The binder covered a patch of beta strands and adjoining loops on a PEGA domain-containing protein from a Gemmatimonadota bacterium, a surface where hydrophobic side chains lie among charged and polar groups. All structures and binding outcomes here are computational predictions, and none came from an assay.

Target sequence: MLGGPSRVASRAGGARSDSASGPSRPAIRSGAPAPRRAGPPAGRLRLLTTPPDAEIVIDSRRVGVGSAFDLGIVPGPRHLEVRARGYETFDTTVVIEPGSTLSLGRVTLRSRGSR

Starting minibinder, 79 residues: MADRKLKEIVEDHFDEAIRRNPNPERFEAMKEFVLQAYEYMSSNEEFLEWIKAFKKSLPDEKERRVIDELYNRLKAAVA

Predicted starting complex, target first:
């Protein structure tokens, strides 16, 4: 389910109903199969949170609580949030390298109400 | 701080898992990661909660089972 939205989009666009004409004809044809071969190998993310029940969010999707242990991530710049009730949200961009593990060590959130 | 007895249990548990597994490399990394987490915990209870969350983060059933067994050993030692 990883980040493959395009299947639906090619059909749902709604501009025109796709013609039911001959399936043997490759319409619009970049007809290439899935880009399995195309993607660089996934990178990986490793981190621990304080507090240990903090939610870890990558590109707006929850990916874990308290830790990420070699979590597979699409390479490139990724938006990381770490958040917990009662704490200020940690929010940064990390760059994920293909085939490598990025270790952030311990991400410690700042408690709210320090004032 | 989490009890040092729990550290010993973590070490023993992972050493057992590593011995049993024909591809121990992932469990070796996991051992190091869990020991790092232990060093950051301020109480036994906090560490046990972290272990439960760590289990849920793992994609493989064999890995989750190893962590579930660890949790049970740690919990028994805290009682």
């Amino acid at each position: 389910m990883l980040g493959g939205p395009s299947r639906v989009a090619s059909r749902a666009g709604g501009a025109r109903s796709d013609s039911a004409s001959g399936p043997s004809r490759p319409a619009i044809r970049s007809g290439a199969p899935a880009p399995r071969r195309a993607g660089p190998p996934a990178g990986r993310l490793r981190l621990l949170t304080t507090p240990p029940d903090a939610e870890i969010v990558i590109d707006s999707r929850r990916v874990g609580v308290g830790s990420a242990f070699d979590l597979g991530i699409v390479p490139g710049p990724r938006h990381l949030e770490v958040r917990a009730r009662g704490y200020e949200t940690f929010d940064t961009t990390v760059v994920i390298e293909p085939g490598s593990t990025l270790s952030l060590g311990r991400v410690t959130l700042r408690s709210r109400g320090s004032r | 701080m989490a009890d040092r007895k729990l550290k010993e249990i973590v070490e023993d548990h992972f050493d057992e898992a590593i011995r049993r597994n024909p591809n121990p490399e992932r469990f070796e990394a996991m051992k190091e990661f869990v020991l790092q987490a232990y060093e950051y915990m301020s109480s036994n209870e906090e560490f046990l909660e972290w272990i439960k969350a760590f289990k849920k983060s793992l994609p493989d059933e064999k890995e989750r089972r190893v962590i579930d067994e660890l949790y049970n050993r740690l919990k028994a030692a805290v009682a």

The binder presented its second and third helices to this patch, which ran from target Phe69 and Asp70, across Leu48, to Pro52 and Arg106. A script chose the substitutions, and each design was built from and compared with the incumbent, meaning the best design up to that point.

The first design was Phe33Lys, in the binder's second helix, where the phenylalanine lay against target Arg46, Leu47, Leu48, Ser67 and Phe69. Set against the incumbent, its predicted binding was far inferior. The variant could not be placed reliably on the target. Most likely, trading a ring for a flexible, charged chain both removed packing and put a charge where water could hardly reach it.

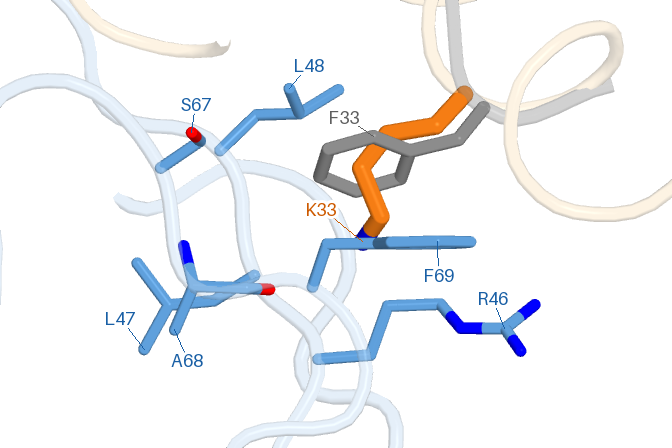
Phe33Lys laid onto the earlier design's pose, with the old side chain gray, the new one orange, and target Arg46, Leu47, Leu48, Ser67, Ala68 and Phe69 blue. Only one of the repeated predictions is pictured each time, with dashes for its possible hydrogen bonds; some don't hold up in repeat predictions, and the text doesn't count them.

Gln36Glu changed a residue one turn along the same helix, which rested on target Leu48. This substitution was expected to strengthen the complex, and the design became the incumbent. Glu36 still rested on Leu48, so the contacts did not explain the gain. One possibility is that a negative charge suited a surface bearing target Arg46 and Arg106, although no salt bridge to it appeared.

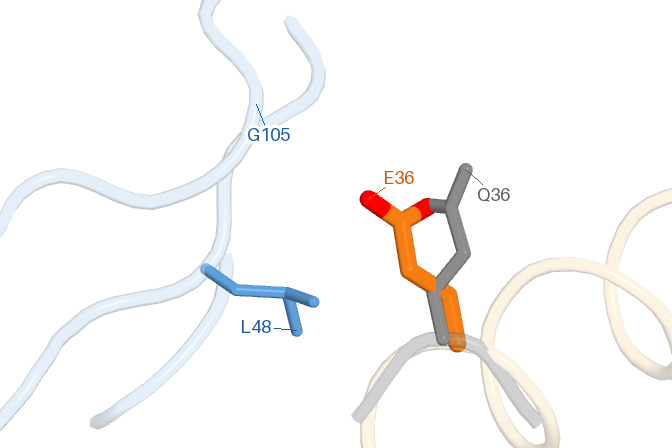
Gln36Glu with target Leu48 and Gly105.

Tyr40Ile replaced a second-helix ring that, in the incumbent, leaned on target Arg106. With it engineered in, the binder was predicted to be a looser partner. Ile40 touched both Arg106 and Leu48 of the target, but a flat ring can lie along an arginine in a way that a short, branched chain probably could not match.

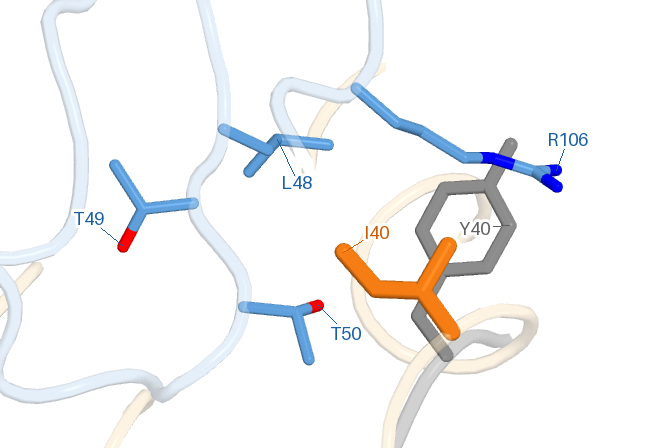
Tyr40Ile beside target Leu48, Thr49, Thr50 and Arg106.

Met41Tyr altered the loop after the second helix, where methionine met target Pro52. The computed binding outlook was strongly negative. Tyr41 kept Pro52, reached target Thr49 and hydrogen-bonded to its backbone. Those contacts alone gave no reason for the loss, though the rigid ring may have fitted less easily than a pliable methionine.

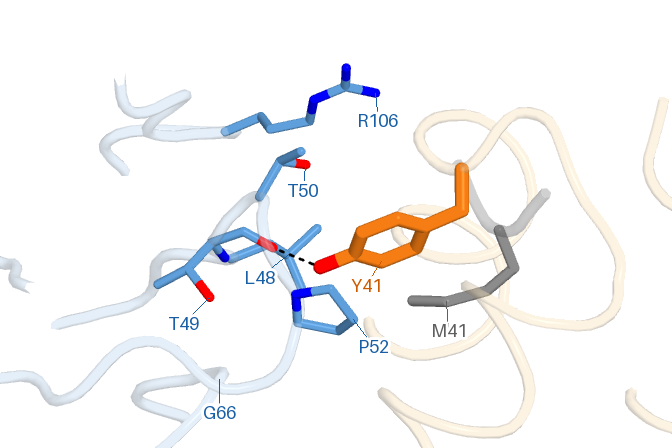
Met41Tyr among target residues including Thr49, Thr50 and Pro52.

Ala37Leu enlarged a small second-helix residue that sat against target Leu48. It was predicted to weaken binding greatly. Leu37 still met Leu48, but binder Glu36 lost its contact there, while binder Leu58 picked up target Phe69. That pattern suggested that the added bulk had shifted how the helices sat.

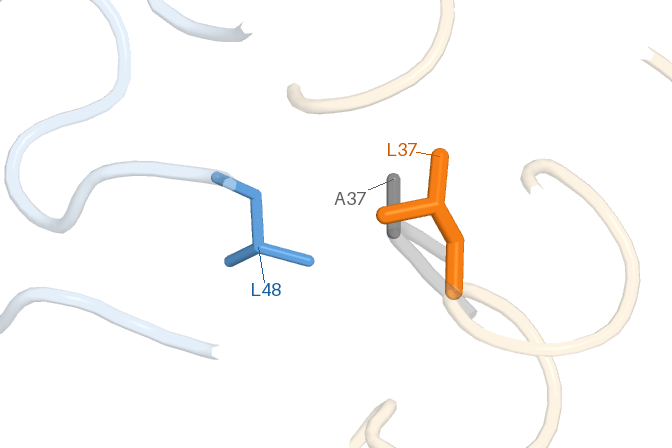
Ala37Leu facing target Leu48.

Met30Ser shortened a second-helix side chain in contact with target Phe69. In the model, it weakened binding. Ser30 still touched the ring, and elsewhere binder Glu32 gained a salt bridge to target Arg46 and binder Ser57 a hydrogen bond to target Ser67. However, binder Glu36 and Ala37 left target Leu48, and binder Glu46 left target Pro52. The polar gains apparently did not repay the loss of methionine's long nonpolar chain.

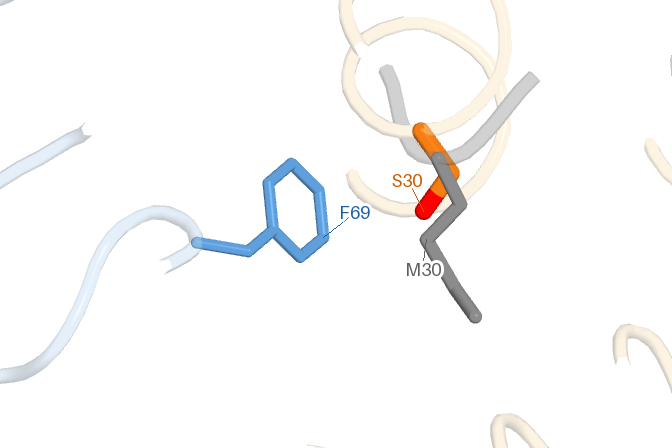
Met30Ser next to target Phe69.

Ala37Gly removed the methyl group with which the binder's alanine touched target Leu48. Compared with the incumbent, the variant's computed binding was much poorer. Gly37 only grazed Leu48, and glycine also tends to destabilize helices. Taken with the leucine result, this pointed to a position suited to a small, helix-friendly side chain.

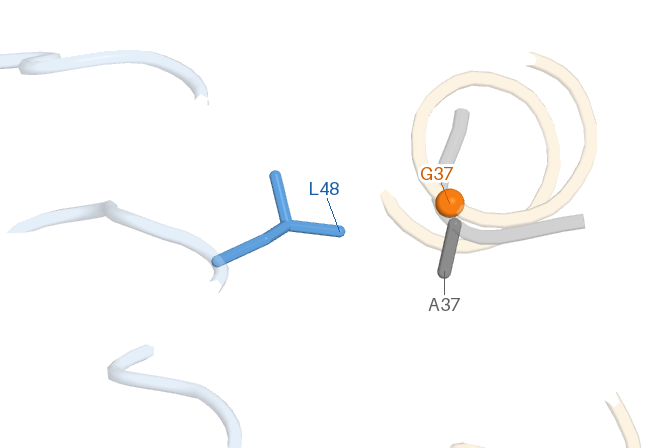
Ala37Gly with target Leu48.

Phe54Asp, in the third helix, replaced a ring that lay against target Phe69. It was expected to weaken the complex severely. No dependable bound arrangement emerged. A carboxylate is a poor partner for an aromatic face, and the phenylalanine may also have helped hold the binder's helices together.

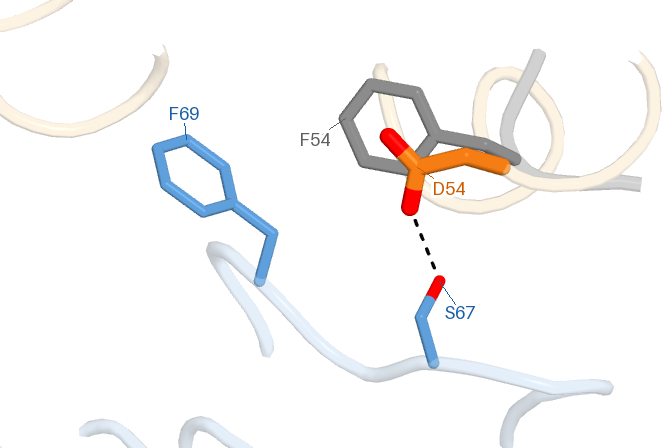
Phe54Asp near target Ser67 and Phe69.

Phe33Ile put a branched aliphatic chain in place of the ring that spanned target Arg46, Leu47, Leu48, Ser67 and Phe69. The target was predicted to find this binder a far looser partner. Its position on the target was too uncertain to assign contacts. Hydrophobicity alone seemed insufficient here, with the ring's reach and flat shape probably mattering too.

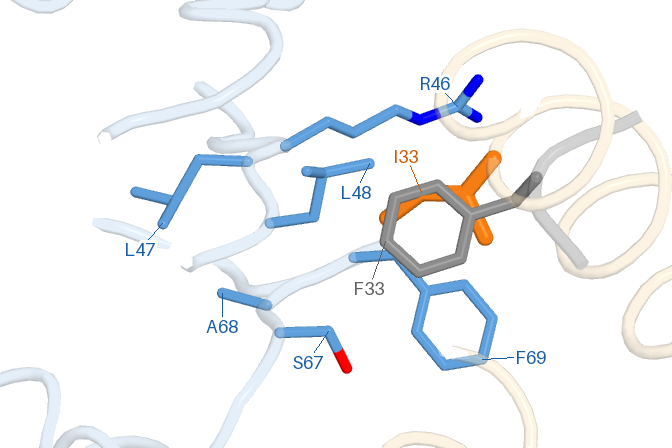
Phe33Ile amid target Arg46, Leu47, Leu48, Ser67, Ala68 and Phe69.

Ser57Asn lengthened a third-helix residue that only brushed target Ser67. The predicted binding outlook was positive, and the substitution joined Gln36Glu in the incumbent. Asn57 contacted target Gly64 and formed hydrogen bonds to the backbone of Val65 and Ser67, as well as to the Ser67 side chain. An amide can both donate and accept, and its extra reach likely let it pair with strand groups that serine had left unused.

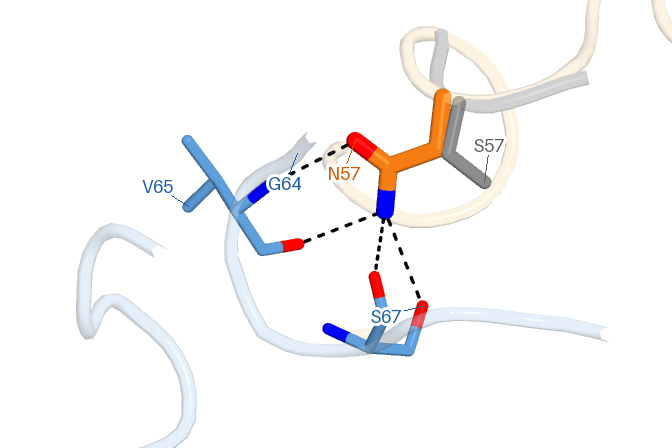
Ser57Asn alongside target Gly64, Val65 and Ser67.

Phe33Leu exchanged the ring nestled among target Arg46, Leu47, Leu48, Ser67 and Phe69 for a chain that branches farther out than isoleucine. The calculation predicted much weaker binding. Leu33 retained Arg46, Leu48 and Phe69 but missed Leu47 and Ser67, so it presumably filled the site only in part.

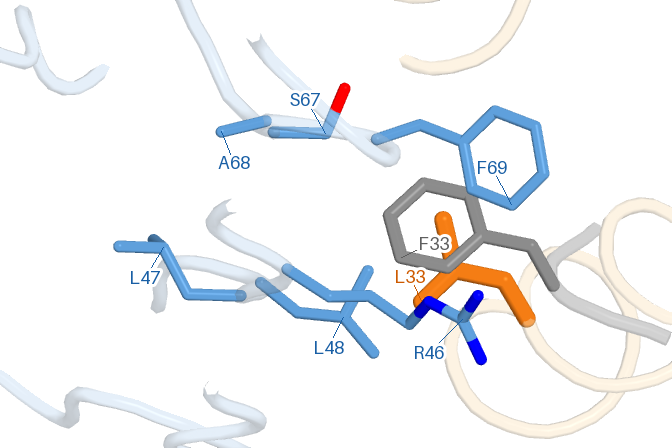
Phe33Leu with target Arg46, Leu47, Leu48, Ser67, Ala68 and Phe69.

Met30Ile swapped the methionine on target Phe69 for another hydrophobic residue. It weakened the modelled binding. Ile30 kept Phe69, and binder Tyr40 gained a backbone hydrogen bond with target Arg106, but binder Glu36 came off target Leu48, and binder Met41 and Glu46 came off target Pro52. As with serine, distant contacts changed, suggesting that methionine's length and flexibility helped seat the whole interface.

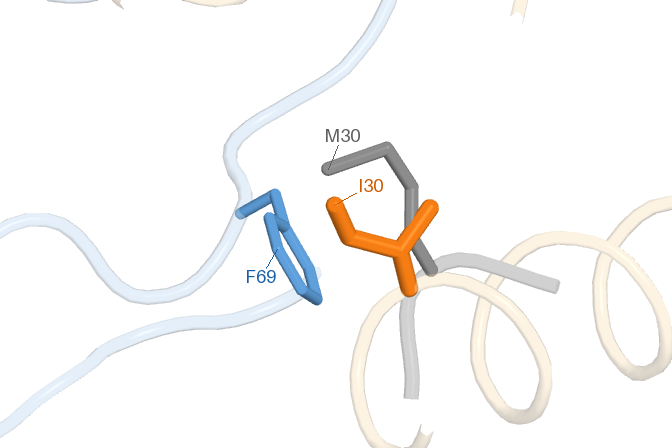
Met30Ile beside target Phe69.

Phe33Trp placed a larger ring system where phenylalanine met target Arg46, Leu47, Leu48, Ser67 and Phe69. Against the incumbent, its computed binding was far inferior. Trp33 lost Ser67 and reached target Gly105, and binder Tyr40 gained a backbone hydrogen bond with target Arg106. Meanwhile, binder Glu36 and Ala37 lost target Leu48, and binder Met41 lost target Pro52. The indole was probably too large to let its neighbors settle.

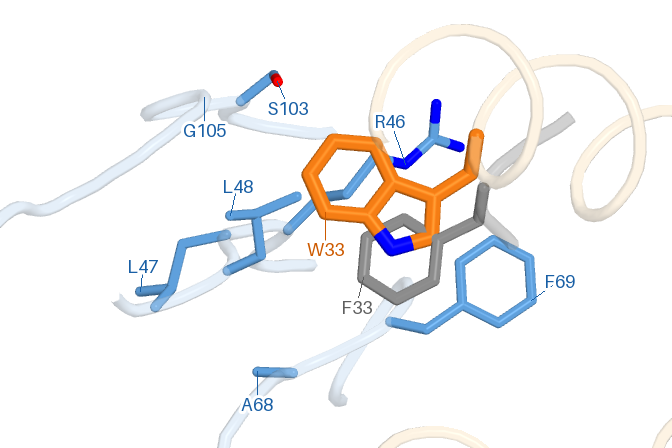
Phe33Trp among target residues including Arg46, Leu48, Phe69 and Gly105.

Ala53Asn changed a third-helix alanine that had only a glancing contact with target Val65 in the incumbent. It was expected to strengthen the complex, and was carried forward with Gln36Glu and Ser57Asn. Asn53 sat properly against Val65. It showed no hydrogen bond to the target, so the gain plausibly came from a longer side chain closing a gap.

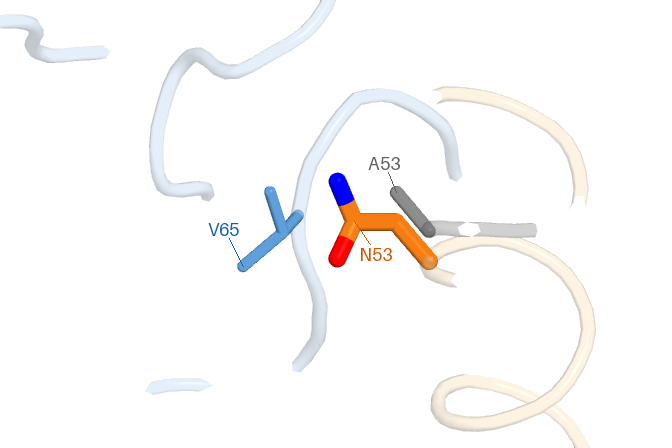
Ala53Asn facing target Val65.

Phe33Ile was then made in this updated incumbent, whose ring still touched target Arg46, Leu47, Leu48, Ser67 and Phe69. The result was a looser predicted partner, by a plain margin rather than the earlier large one. Ile33 held only Arg46 and Phe69. Binder Glu32 and Glu36 formed salt bridges with target Arg46, and binder Ala29 met target Asp70, while binder Met41, Glu46 and Trp50 all lost target Pro52. The binder seemed to have tipped toward one end of the patch without making up for the missing ring.

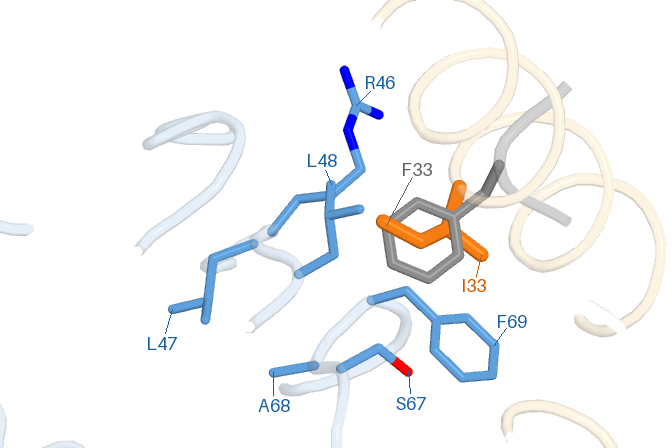
Phe33Ile surrounded by target Arg46, Leu47, Leu48, Ser67, Ala68 and Phe69.

Phe33Tyr added a hydroxyl to the ring lying on target Arg46, Leu47, Leu48, Ser67 and Phe69. The modelled binding outlook was strongly negative. Tyr33 kept all those contacts and added hydrogen bonds to the backbone of target Leu47 and Ala68, so the contacts did not account for the drop. Perhaps stripping water from the hydroxyl and fitting it into a snug site cost more than the bonds returned.

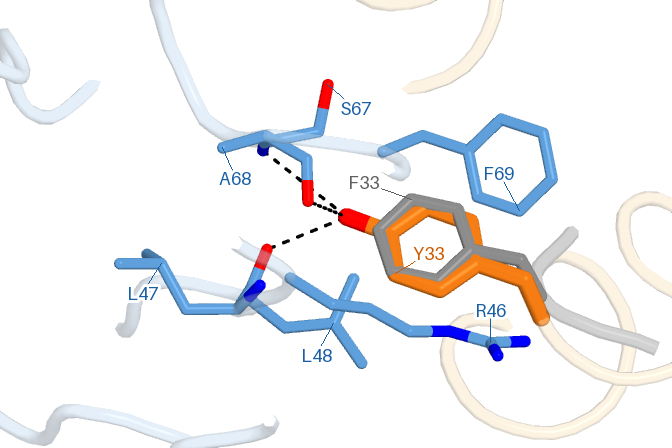
Phe33Tyr with target Arg46, Leu47, Leu48, Ser67, Ala68 and Phe69.

The best design overall was Gln36Glu/Ala53Asn/Ser57Asn. Its predicted binding was far better than that of the starting binder, and its interface was modelled with confidence.

Final sequence: MADRKLKEIVEDHFDEAIRRNPNPERFEAMKEFVLEAYEYMSSNEEFLEWIKNFKKNLPDEKERRVIDELYNRLKAAVA

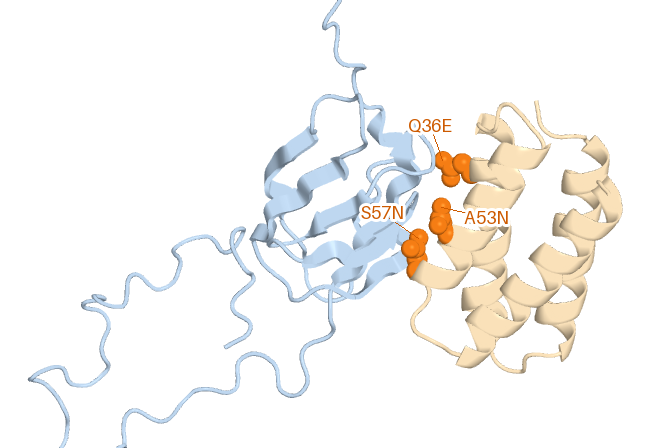
The whole final complex, with the target pale blue, the binder pale orange, and the side chains of Gln36Glu/Ala53Asn/Ser57Asn as orange spheres.

For this target, the predictions favored a closely fitted hydrophobic center. Binder position 33 needed phenylalanine among target Arg46, Leu48 and Phe69, as charged, aliphatic, larger and hydroxylated replacements all fared worse. Around it, the preferred binder residues were flexible Met30 and aromatic Phe54 on target Phe69, small Ala37 near target Leu48, aromatic Tyr40 on target Arg106, and Met41 on target Pro52. Binder Trp50 also spanned target Leu48, Pro52 and Ser67 and hydrogen-bonded to the Gly66 backbone, but it was never varied.

The predicted gains came from polar residues around that center: glutamate at binder position 36, asparagine at 53 to reach target Val65, and asparagine at 57, whose hydrogen bond to the target Ser67 backbone persisted in the final model. The predictions argued against putting charge in place of the central rings, resizing residues that already fitted, or trading close packing for extra hydrogen bonds and salt bridges.